# Editing a minibinder against a bacterial CENP-V/GFA domain-containing protein

The target was a bacterial CENP-V/GFA domain-containing protein, possibly just one domain of it.

Target sequence: MSQSCACSCGESRFAVSGMPITRLLCHCTICQSVCKQPFADVTAWWGGAITLPERHNVQFKKYRAPPALRRGTCGSCGMPVVGFLRLAPFLRLAFVPSANFPDQAALPKPKAHIFYHRRLTDASDNLPKVSGYWPSELTVTKLVMGGMFDATSNA

Starting binder sequence: SKKERLKRLYELIKEAMTRELEKFVRREMKKGISEKAFEEIEYYKRFQQNFLAVFLENIKKVKQ

Modelled complex:
Amino acid sequence: MSQSCACSCGESRFAVSGMPITRLLCHCTICQSVCKQPFADVTAWWGGAITLPERHNVQFKKYRAPPALRRGTCGSCGMPVVGFLRLAPFLRLAFVPSANFPDQAALPKPKAHIFYHRRLTDASDNLPKVSGYWPSELTVTKLVMGGMFDATSNA
Amino acid sequence: SKKERLKRLYELIKEAMTRELEKFVRREMKKGISEKAFEEIEYYKRFQQNFLAVFLENIKKVKQ
Repeated sequence: MSQSCACSCGESRFAVSGMPITRLLCHCTICQSVCKQPFADVTAWWGGAITLPERHNVQFKKYRAPPALRRGTCGSCGMPVVGFLRLAPFLRLAFVPSANFPDQAALPKPKAHIFYHRRLTDASDNLPKVSGYWPSELTVTKLVMGGMFDATSNA
Repeated sequence: SKKERLKRLYELIKEAMTRELEKFVRREMKKGISEKAFEEIEYYKRFQQNFLAVFLENIKKVKQ
């Protein structure tokens, strides 16, 4: 199944195929700054699930040293489009804001809040709330790894 | 077997991540190692350790 995704203003469009690996609510300061929101609601994907058009106006910037998340923002509206994380030449992940999907209700529920120690406001839901840099990174790693092993089990 | 293929993948990922760190270190040494660069190197080492440990834990759960 393929979905047509777009940034907030509609100028940066891209296709996303298949199902997301997971969904997370990220309170880190980079996410707050790039999304212009208290936290980022993002889905995680295999990098191959994302198809950007050959001509696009997405501006990629590297945030954090290796392994760096290259975050793409729309050259027109400045809002987040898609980010990529390359772990190895054969292993690339993508992160897409949930807001960029045409039917957000069809997305899976978020699994956790991460980097919660940086939150601007308390969350009122009953999702796990992970504070601390390393506990948060470990949570992301475990959720992504679970998806990797589920896929290889079926392949 | 599936477990053997996953163990080979583990080694490939480990090698790739190590090469990426080595490239980063070489670039930073050419510029003169900064305090920020030292912090980033230690961050990446810890990220790699955590990633590989979780990968190995998942391999142990796989049936042969």

All structures and changes in binding described here came from computation, not from measurement.

Candidate 1. Here the binder carried Leu6→Asn, Leu12→Lys and Phe55→Ile, and was predicted to bind far more weakly than the starting design. Asn6 and Lys12 still touched target Phe149 and Phe90, respectively, but Ile55 kept only Phe149 where the ring had also reached target Met145. Less nonpolar surface around Phe149 may have been the cost, though the three edits could not be judged separately. None was kept.

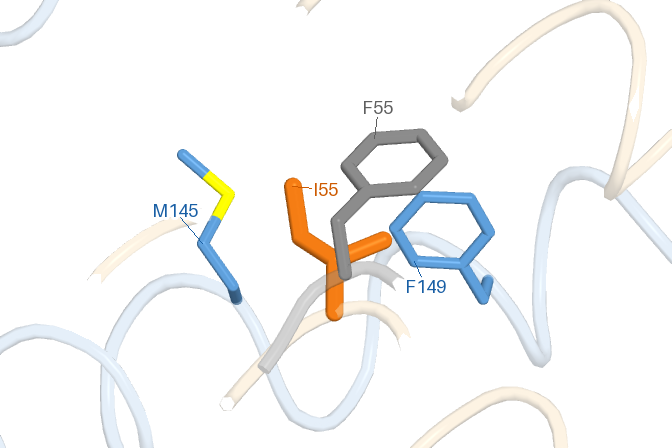
Phe55→Ile beside target Met145 and Phe149, with the old side chain in gray, the new one in orange and target residues in blue. Throughout, dashed lines are the polar contacts of just the one model drawn; the text follows the consensus of the predictions, so the two can differ.

Candidate 2. Tyr43→His yielded a binder expected to grip the target more firmly than the starting design. The tyrosine had rested against target Arg64 and Trp134. Histidine kept Trp134 and both touched and hydrogen-bonded to target Tyr133, suggesting that a compact polar ring suited this aromatic patch. Binder Phe24 and Arg27 also picked up contacts with target Arg64. This became the best design so far.

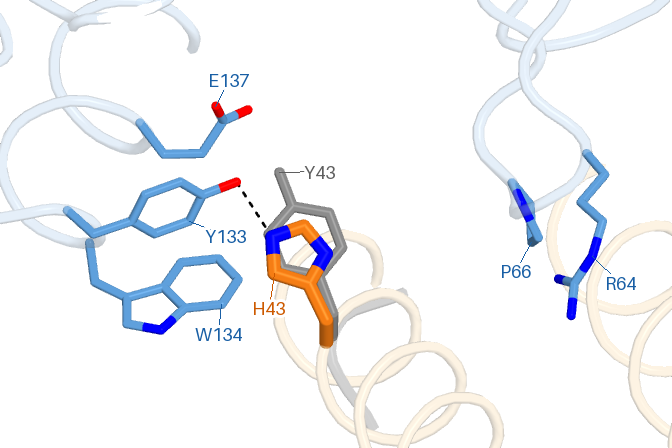
Tyr43→His among target Arg64, Pro66, Tyr133, Trp134 and Glu137.

Candidate 3. Binding was computed for Val54→Ile, Phe55→Met and Asn58→Phe together, and the result was a loss relative to the best design so far. All three positions kept their partners on the target helix, and Phe58 added Gly146. Elsewhere, binder Glu28 and Glu40 lost salt bridges to target Arg64. The local contacts did not reveal which edit was responsible, and all were dropped.

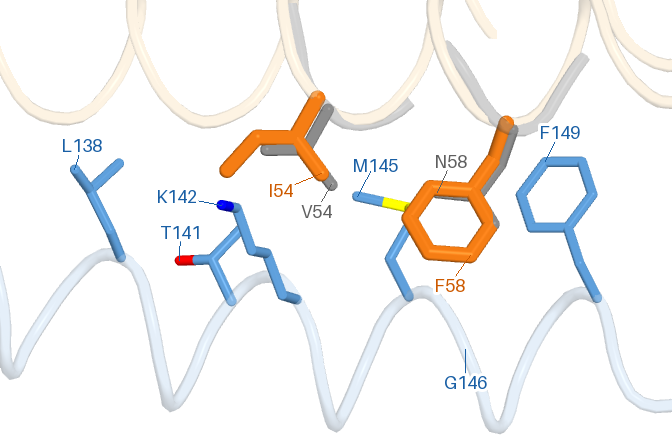
Val54→Ile and Asn58→Phe along target Thr141, Lys142, Met145, Gly146 and Phe149.

Candidate 4. In predicted binding, Leu6→Tyr, Phe55→Leu and Ile59→Ala made the binder far inferior to the best design so far. All three original side chains had met target Phe149. Tyr6 and Leu55 still did, but Ala59 had no lasting contact with the target. Reshaping so much of the nonpolar cluster around one ring probably loosened its fit, and the edits were discarded.

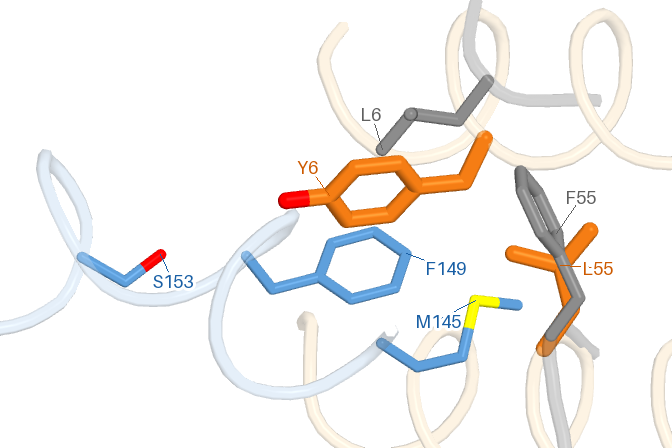
Phe55→Leu and Leu6→Tyr near target Met145, Phe149 and Ser153.

Candidate 5. This binder carried Lys2→Arg and roughly matched the best design so far in modelled binding. Lysine had hydrogen-bonded to target Ser153 and the backbone of Thr152. Arginine, with its additional donor groups, bonded to the side chain and backbone of Thr152 and to the backbone of target Phe149. One polar arrangement apparently served as well as the other, so Lys2 stayed.

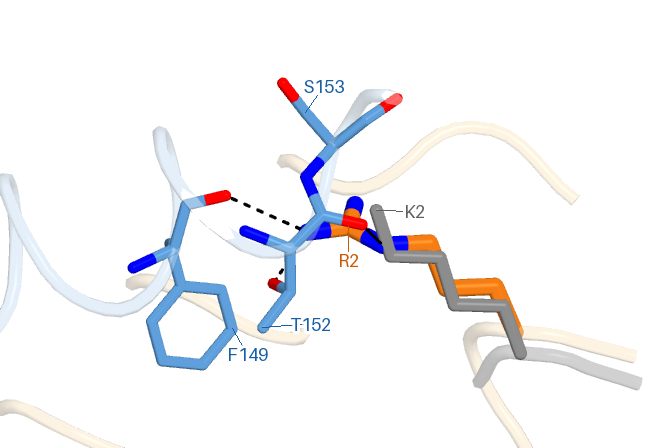
Lys2→Arg beside target Phe149, Thr152 and Ser153.

Candidate 6. Lys2→Arg, Glu28→Lys and Asn58→Ala gave a binder predicted to hold the target about as firmly as the best design so far. Arg2 again bonded to the backbone of target Phe149. The charge reversal at position 28 removed a salt bridge to target Arg64, and Ala58 kept Phe149 but lost target Met145. New contacts, including a hydrogen bond from binder His43 to Arg64, may have compensated. The edits were not adopted.

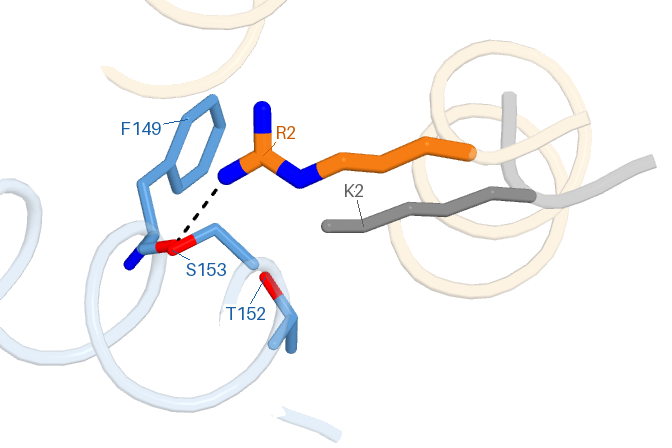
Lys2→Arg with target Phe149, Thr152 and Ser153.

Candidate 7. For Phe55→Met alone, the computed result was a loss in binding relative to the best design so far. Methionine touched target Met145 and Phe149 just as phenylalanine had, although contacts around target Arg64 shifted. A flexible chain can reach the same neighbors as a flat, rigid ring without fitting them as well, which may explain the difference. Phe55 was retained.

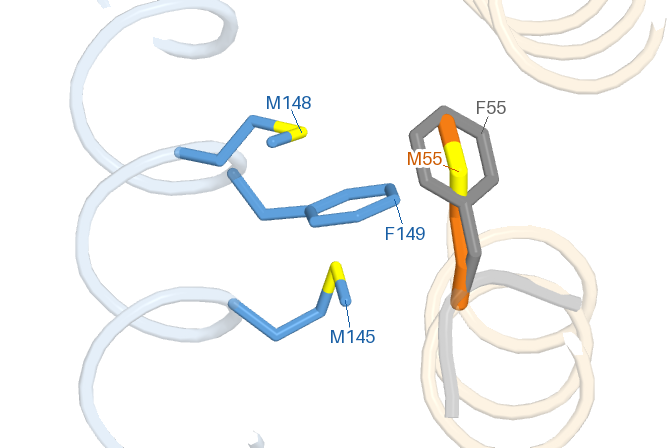
Phe55→Met against target Met145, Met148 and Phe149.

Candidate 8. In terms of expected binding, Ile13→Thr left the binder on par with the best design so far. Isoleucine had lain against target Phe90 and Leu91, whereas the smaller, more polar threonine reached only Phe90. Binder Phe51 now touched Leu91, and binder Glu20 formed a salt bridge with target Arg86, perhaps making up the difference. Ile13 stayed.

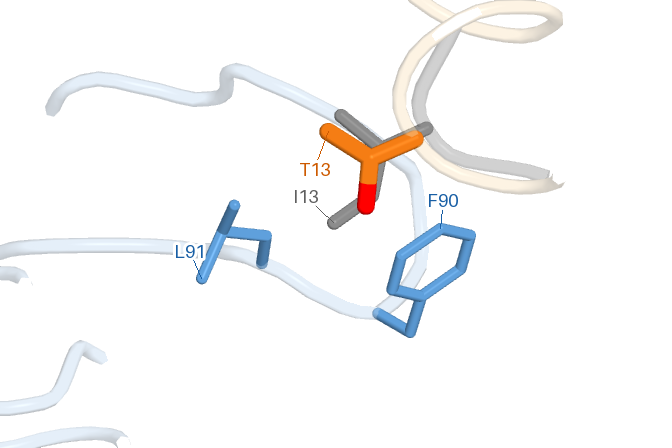
Ile13→Thr next to target Phe90 and Leu91.

Candidate 9. Carrying Phe24→Met, Lys31→Ala and Tyr44→Gln, the binder was predicted to underperform the best design so far. The two rings had covered the target loop from Arg64 to Pro67, but Met24 made no stable contact and Gln44 only grazed the prolines. Ala31 removed a positive charge from near Arg64, yet any relief seemed to be outweighed by the lost packing, since aromatic faces generally sit well on proline rings. The edits were dropped.

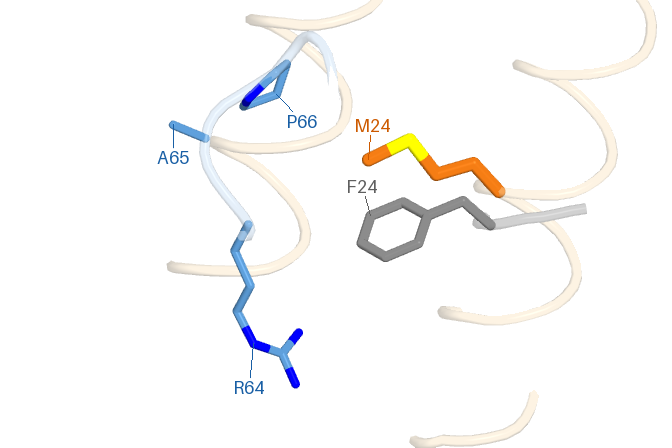
Phe24→Met beside target Arg64, Ala65 and Pro66.

Candidate 10. His43→Arg produced a binder with about the same modelled grip as the best design so far. Arginine still lay against target Tyr133 and Trp134, but lacked the hydrogen bond to Tyr133 and brought its positive charge close to target Arg64, which it also touched. The tie suggested that this hydrogen bond was not the only way to satisfy the position. His43 was kept.

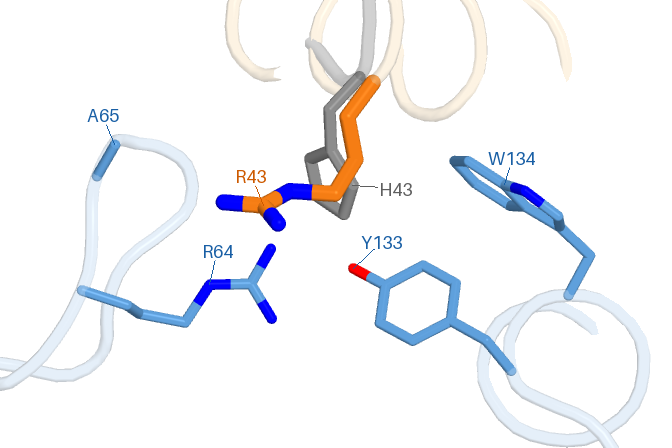
His43→Arg among target Arg64, Ala65, Tyr133 and Trp134.

Candidate 11. Binding was modelled for Ala16→Glu, Phe51→Tyr and Val54→Ala, and the result was a large loss relative to the best design so far. Previously, Ala16 had touched target Ala88, Phe51 had met target Leu87 and Met145, and Val54 had rested on target Thr141, Lys142 and Met145. The candidate could not be placed reliably, so its contacts were unknown. Adding polar groups to nonpolar contacts while shrinking valine was a plausible cause. None of the edits was kept.

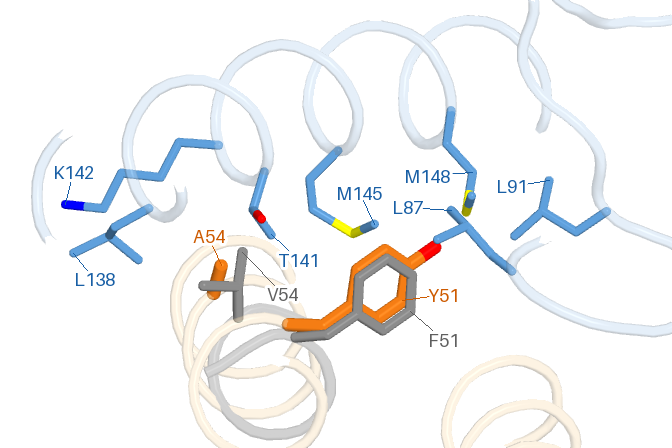
Phe51→Tyr and Val54→Ala near target Leu87, Thr141, Lys142 and Met145.

Candidate 12. In computed binding, Arg46→Trp, Val54→His and Phe55→Met left the binder far behind the best design so far. Arg46 had lain against target Trp134, and the other two against the target helix around Met145. No trustworthy bound arrangement emerged. Bulkier side chains at 46 and 54 may have compounded the cost already seen for Met55, but their effects were not isolated. The set was discarded.

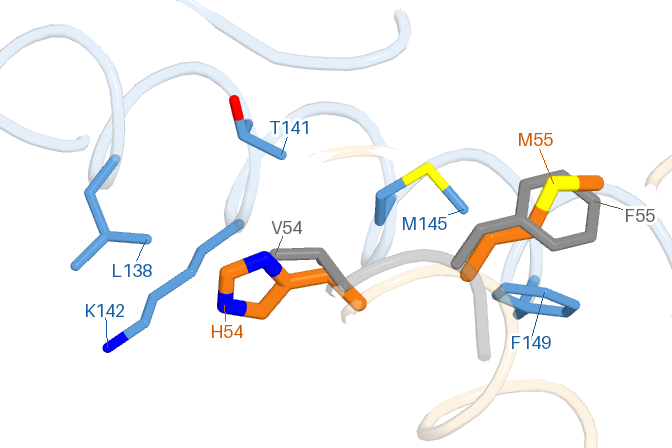
Val54→His and Phe55→Met along target Thr141, Lys142, Met145 and Phe149.

Candidate 13. Here the binder carried Leu6→Ala, Leu12→Lys and Asn58→Phe, and was predicted to outperform the best design so far. Ala6 stayed on target Phe149 and Lys12 on target Phe90. Phe58 kept target Met145 and Phe149 and added Gly146, whose lack of a side chain can leave room for a ring. Elsewhere, binder Ala16 gained target Phe90, Met17 gained target Leu87, and His43 bonded to target Arg64 as other contacts with that arginine lapsed. Lys12 and Phe58 had each appeared in a losing combination, so the credit belonged to the set. All three edits joined His43 in the new best design so far.

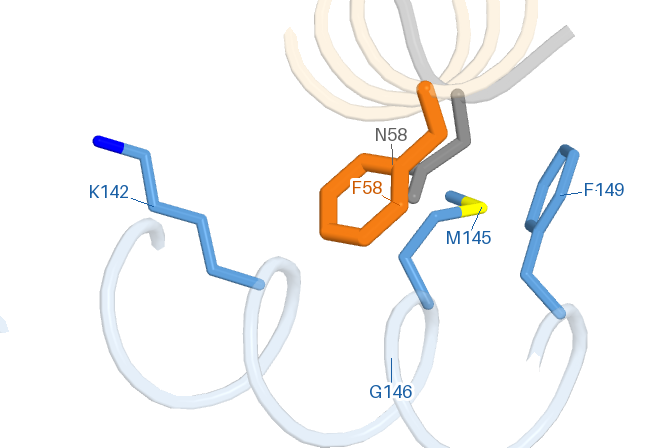
Asn58→Phe against target Lys142, Met145, Gly146 and Phe149.

Candidate 14. Phe51→Ala yielded a binder expected to grip less firmly than the best design so far. The ring had spanned Leu87 on a target strand and Thr141 and Met145 on a target helix. Alanine lost the strand contact and only brushed the helix, suggesting that this position needed bulk to bridge the two. Phe51 stayed.

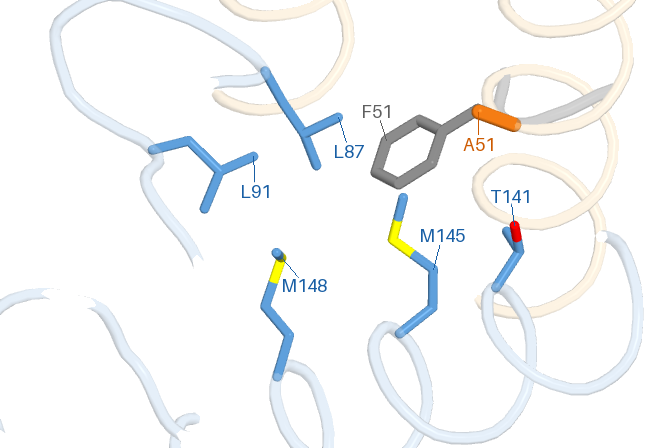
Phe51→Ala among target Leu87, Leu91, Thr141, Met145 and Met148.

Candidate 15. For Ile13→Val, Met17→Glu and Phe58→Ala, the predicted result was a large loss in binding against the best design so far. Ile13 had touched target Phe90 and Leu91, Met17 target Leu87, and Phe58 the target helix around Gly146. The new complex was too uncertain for its contacts to be read. Trimming two nonpolar side chains while putting a charge near Leu87 may have been too much at once, and the edits were dropped.

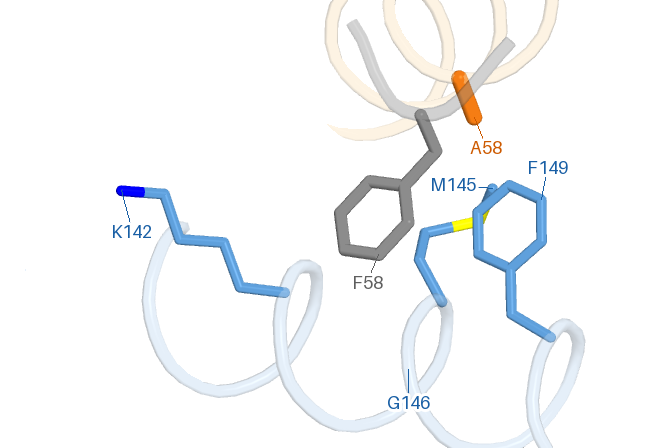
Phe58→Ala beside target Lys142, Met145, Gly146 and Phe149.

Candidate 16. In terms of modelled binding, Phe55→Thr made the binder far inferior to the best design so far. Phenylalanine had contacted target Met145, Met148 and Phe149. Threonine lost Met148, and binder Val62 also came away from Phe149. Although binder Leu9 picked up Met148, a short polar side chain seemed a poor substitute for a ring on this hydrophobic surface. Phe55 was retained.

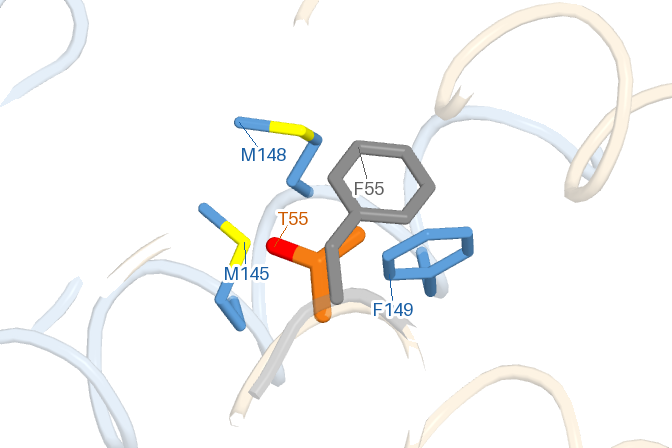
Phe55→Thr against target Met145, Met148 and Phe149.

Candidate 17. With Arg27→Ile, Phe47→Ile and Val54→Ile, the binder roughly matched the best design so far in predicted binding. Position 27 had no persistent target contact before or after, and Ile54 kept valine's partners. Ile47 held target Pro67, Trp134 and Glu137 but lost Leu87. New polar links, from binder Glu20 to target Arg86 and from binder Asn50 to Glu137, may have offset that loss. The edits were not carried forward.

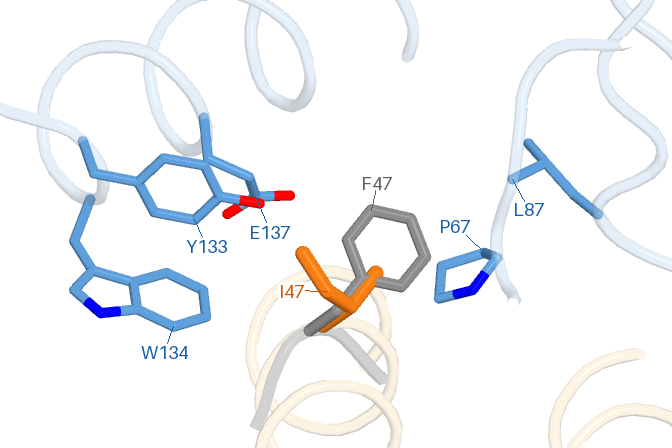
Phe47→Ile among target Pro67, Leu87, Tyr133, Trp134 and Glu137.

Candidate 18. Asn50→Met gave a binder computed to hold the target about as firmly as the best design so far. Asparagine had only skimmed target Trp134 and Glu137, whereas methionine settled against both and reached Leu138 and Thr141. Binder Met17 meanwhile lost target Leu87. The contacts did not clearly explain why the added packing brought no gain, and Asn50 stayed.

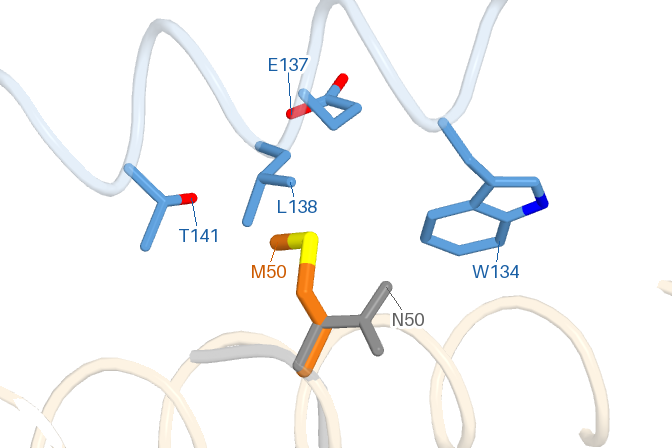
Asn50→Met along target Trp134, Glu137, Leu138 and Thr141.

The best design overall was candidate 13, which carried Leu6→Ala, Leu12→Lys, Tyr43→His and Asn58→Phe. It was predicted to bind far better than the starting design, and its interface was modelled with confidence.

Final binder sequence: SKKERAKRLYEKIKEAMTRELEKFVRREMKKGISEKAFEEIEHYKRFQQNFLAVFLEFIKKVKQ

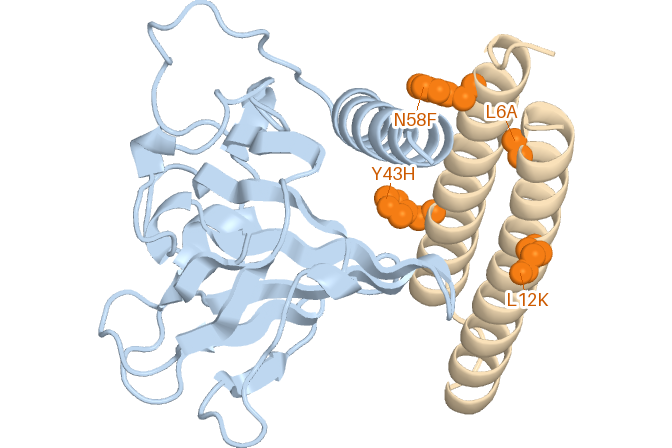
The whole final complex, with the target in pale blue, the binder in pale orange and the side chains that differ from the start as orange spheres.

The predictions favored a binder whose second helix laid a broad nonpolar face against the target from Thr141 to Phe149. Single edits gave the clearest support to phenylalanine at binder positions 51 and 55, where alanine at 51 and methionine or threonine at 55 all weakened predicted binding. Binder Val54, Phe58, Ile59 and Val62 completed that face, with Phe58 favored in the company of Ala6 and Lys12. On the binder's first helix, Lys12, Ile13, Ala16 and Met17 covered the target stretch from Leu87 to Leu91, and threonine was tolerated at 13.

Near target Tyr133 and Trp134, the predictions preferred histidine to tyrosine at binder position 43, with arginine about as good as histidine. Position 47 accepted phenylalanine or, in one combination, isoleucine. Aromatic rings at binder positions 24 and 44 appeared to suit target Pro66 and Pro67, though they were only changed together.

The edits to avoid, by these predictions, were those that replaced the central phenylalanines, along with combinations that stripped nonpolar side chains from the interface or put polar and charged groups into its hydrophobic contacts. Rearranged hydrogen bonds at binder position 2 and extra packing at position 50 brought no predicted advantage.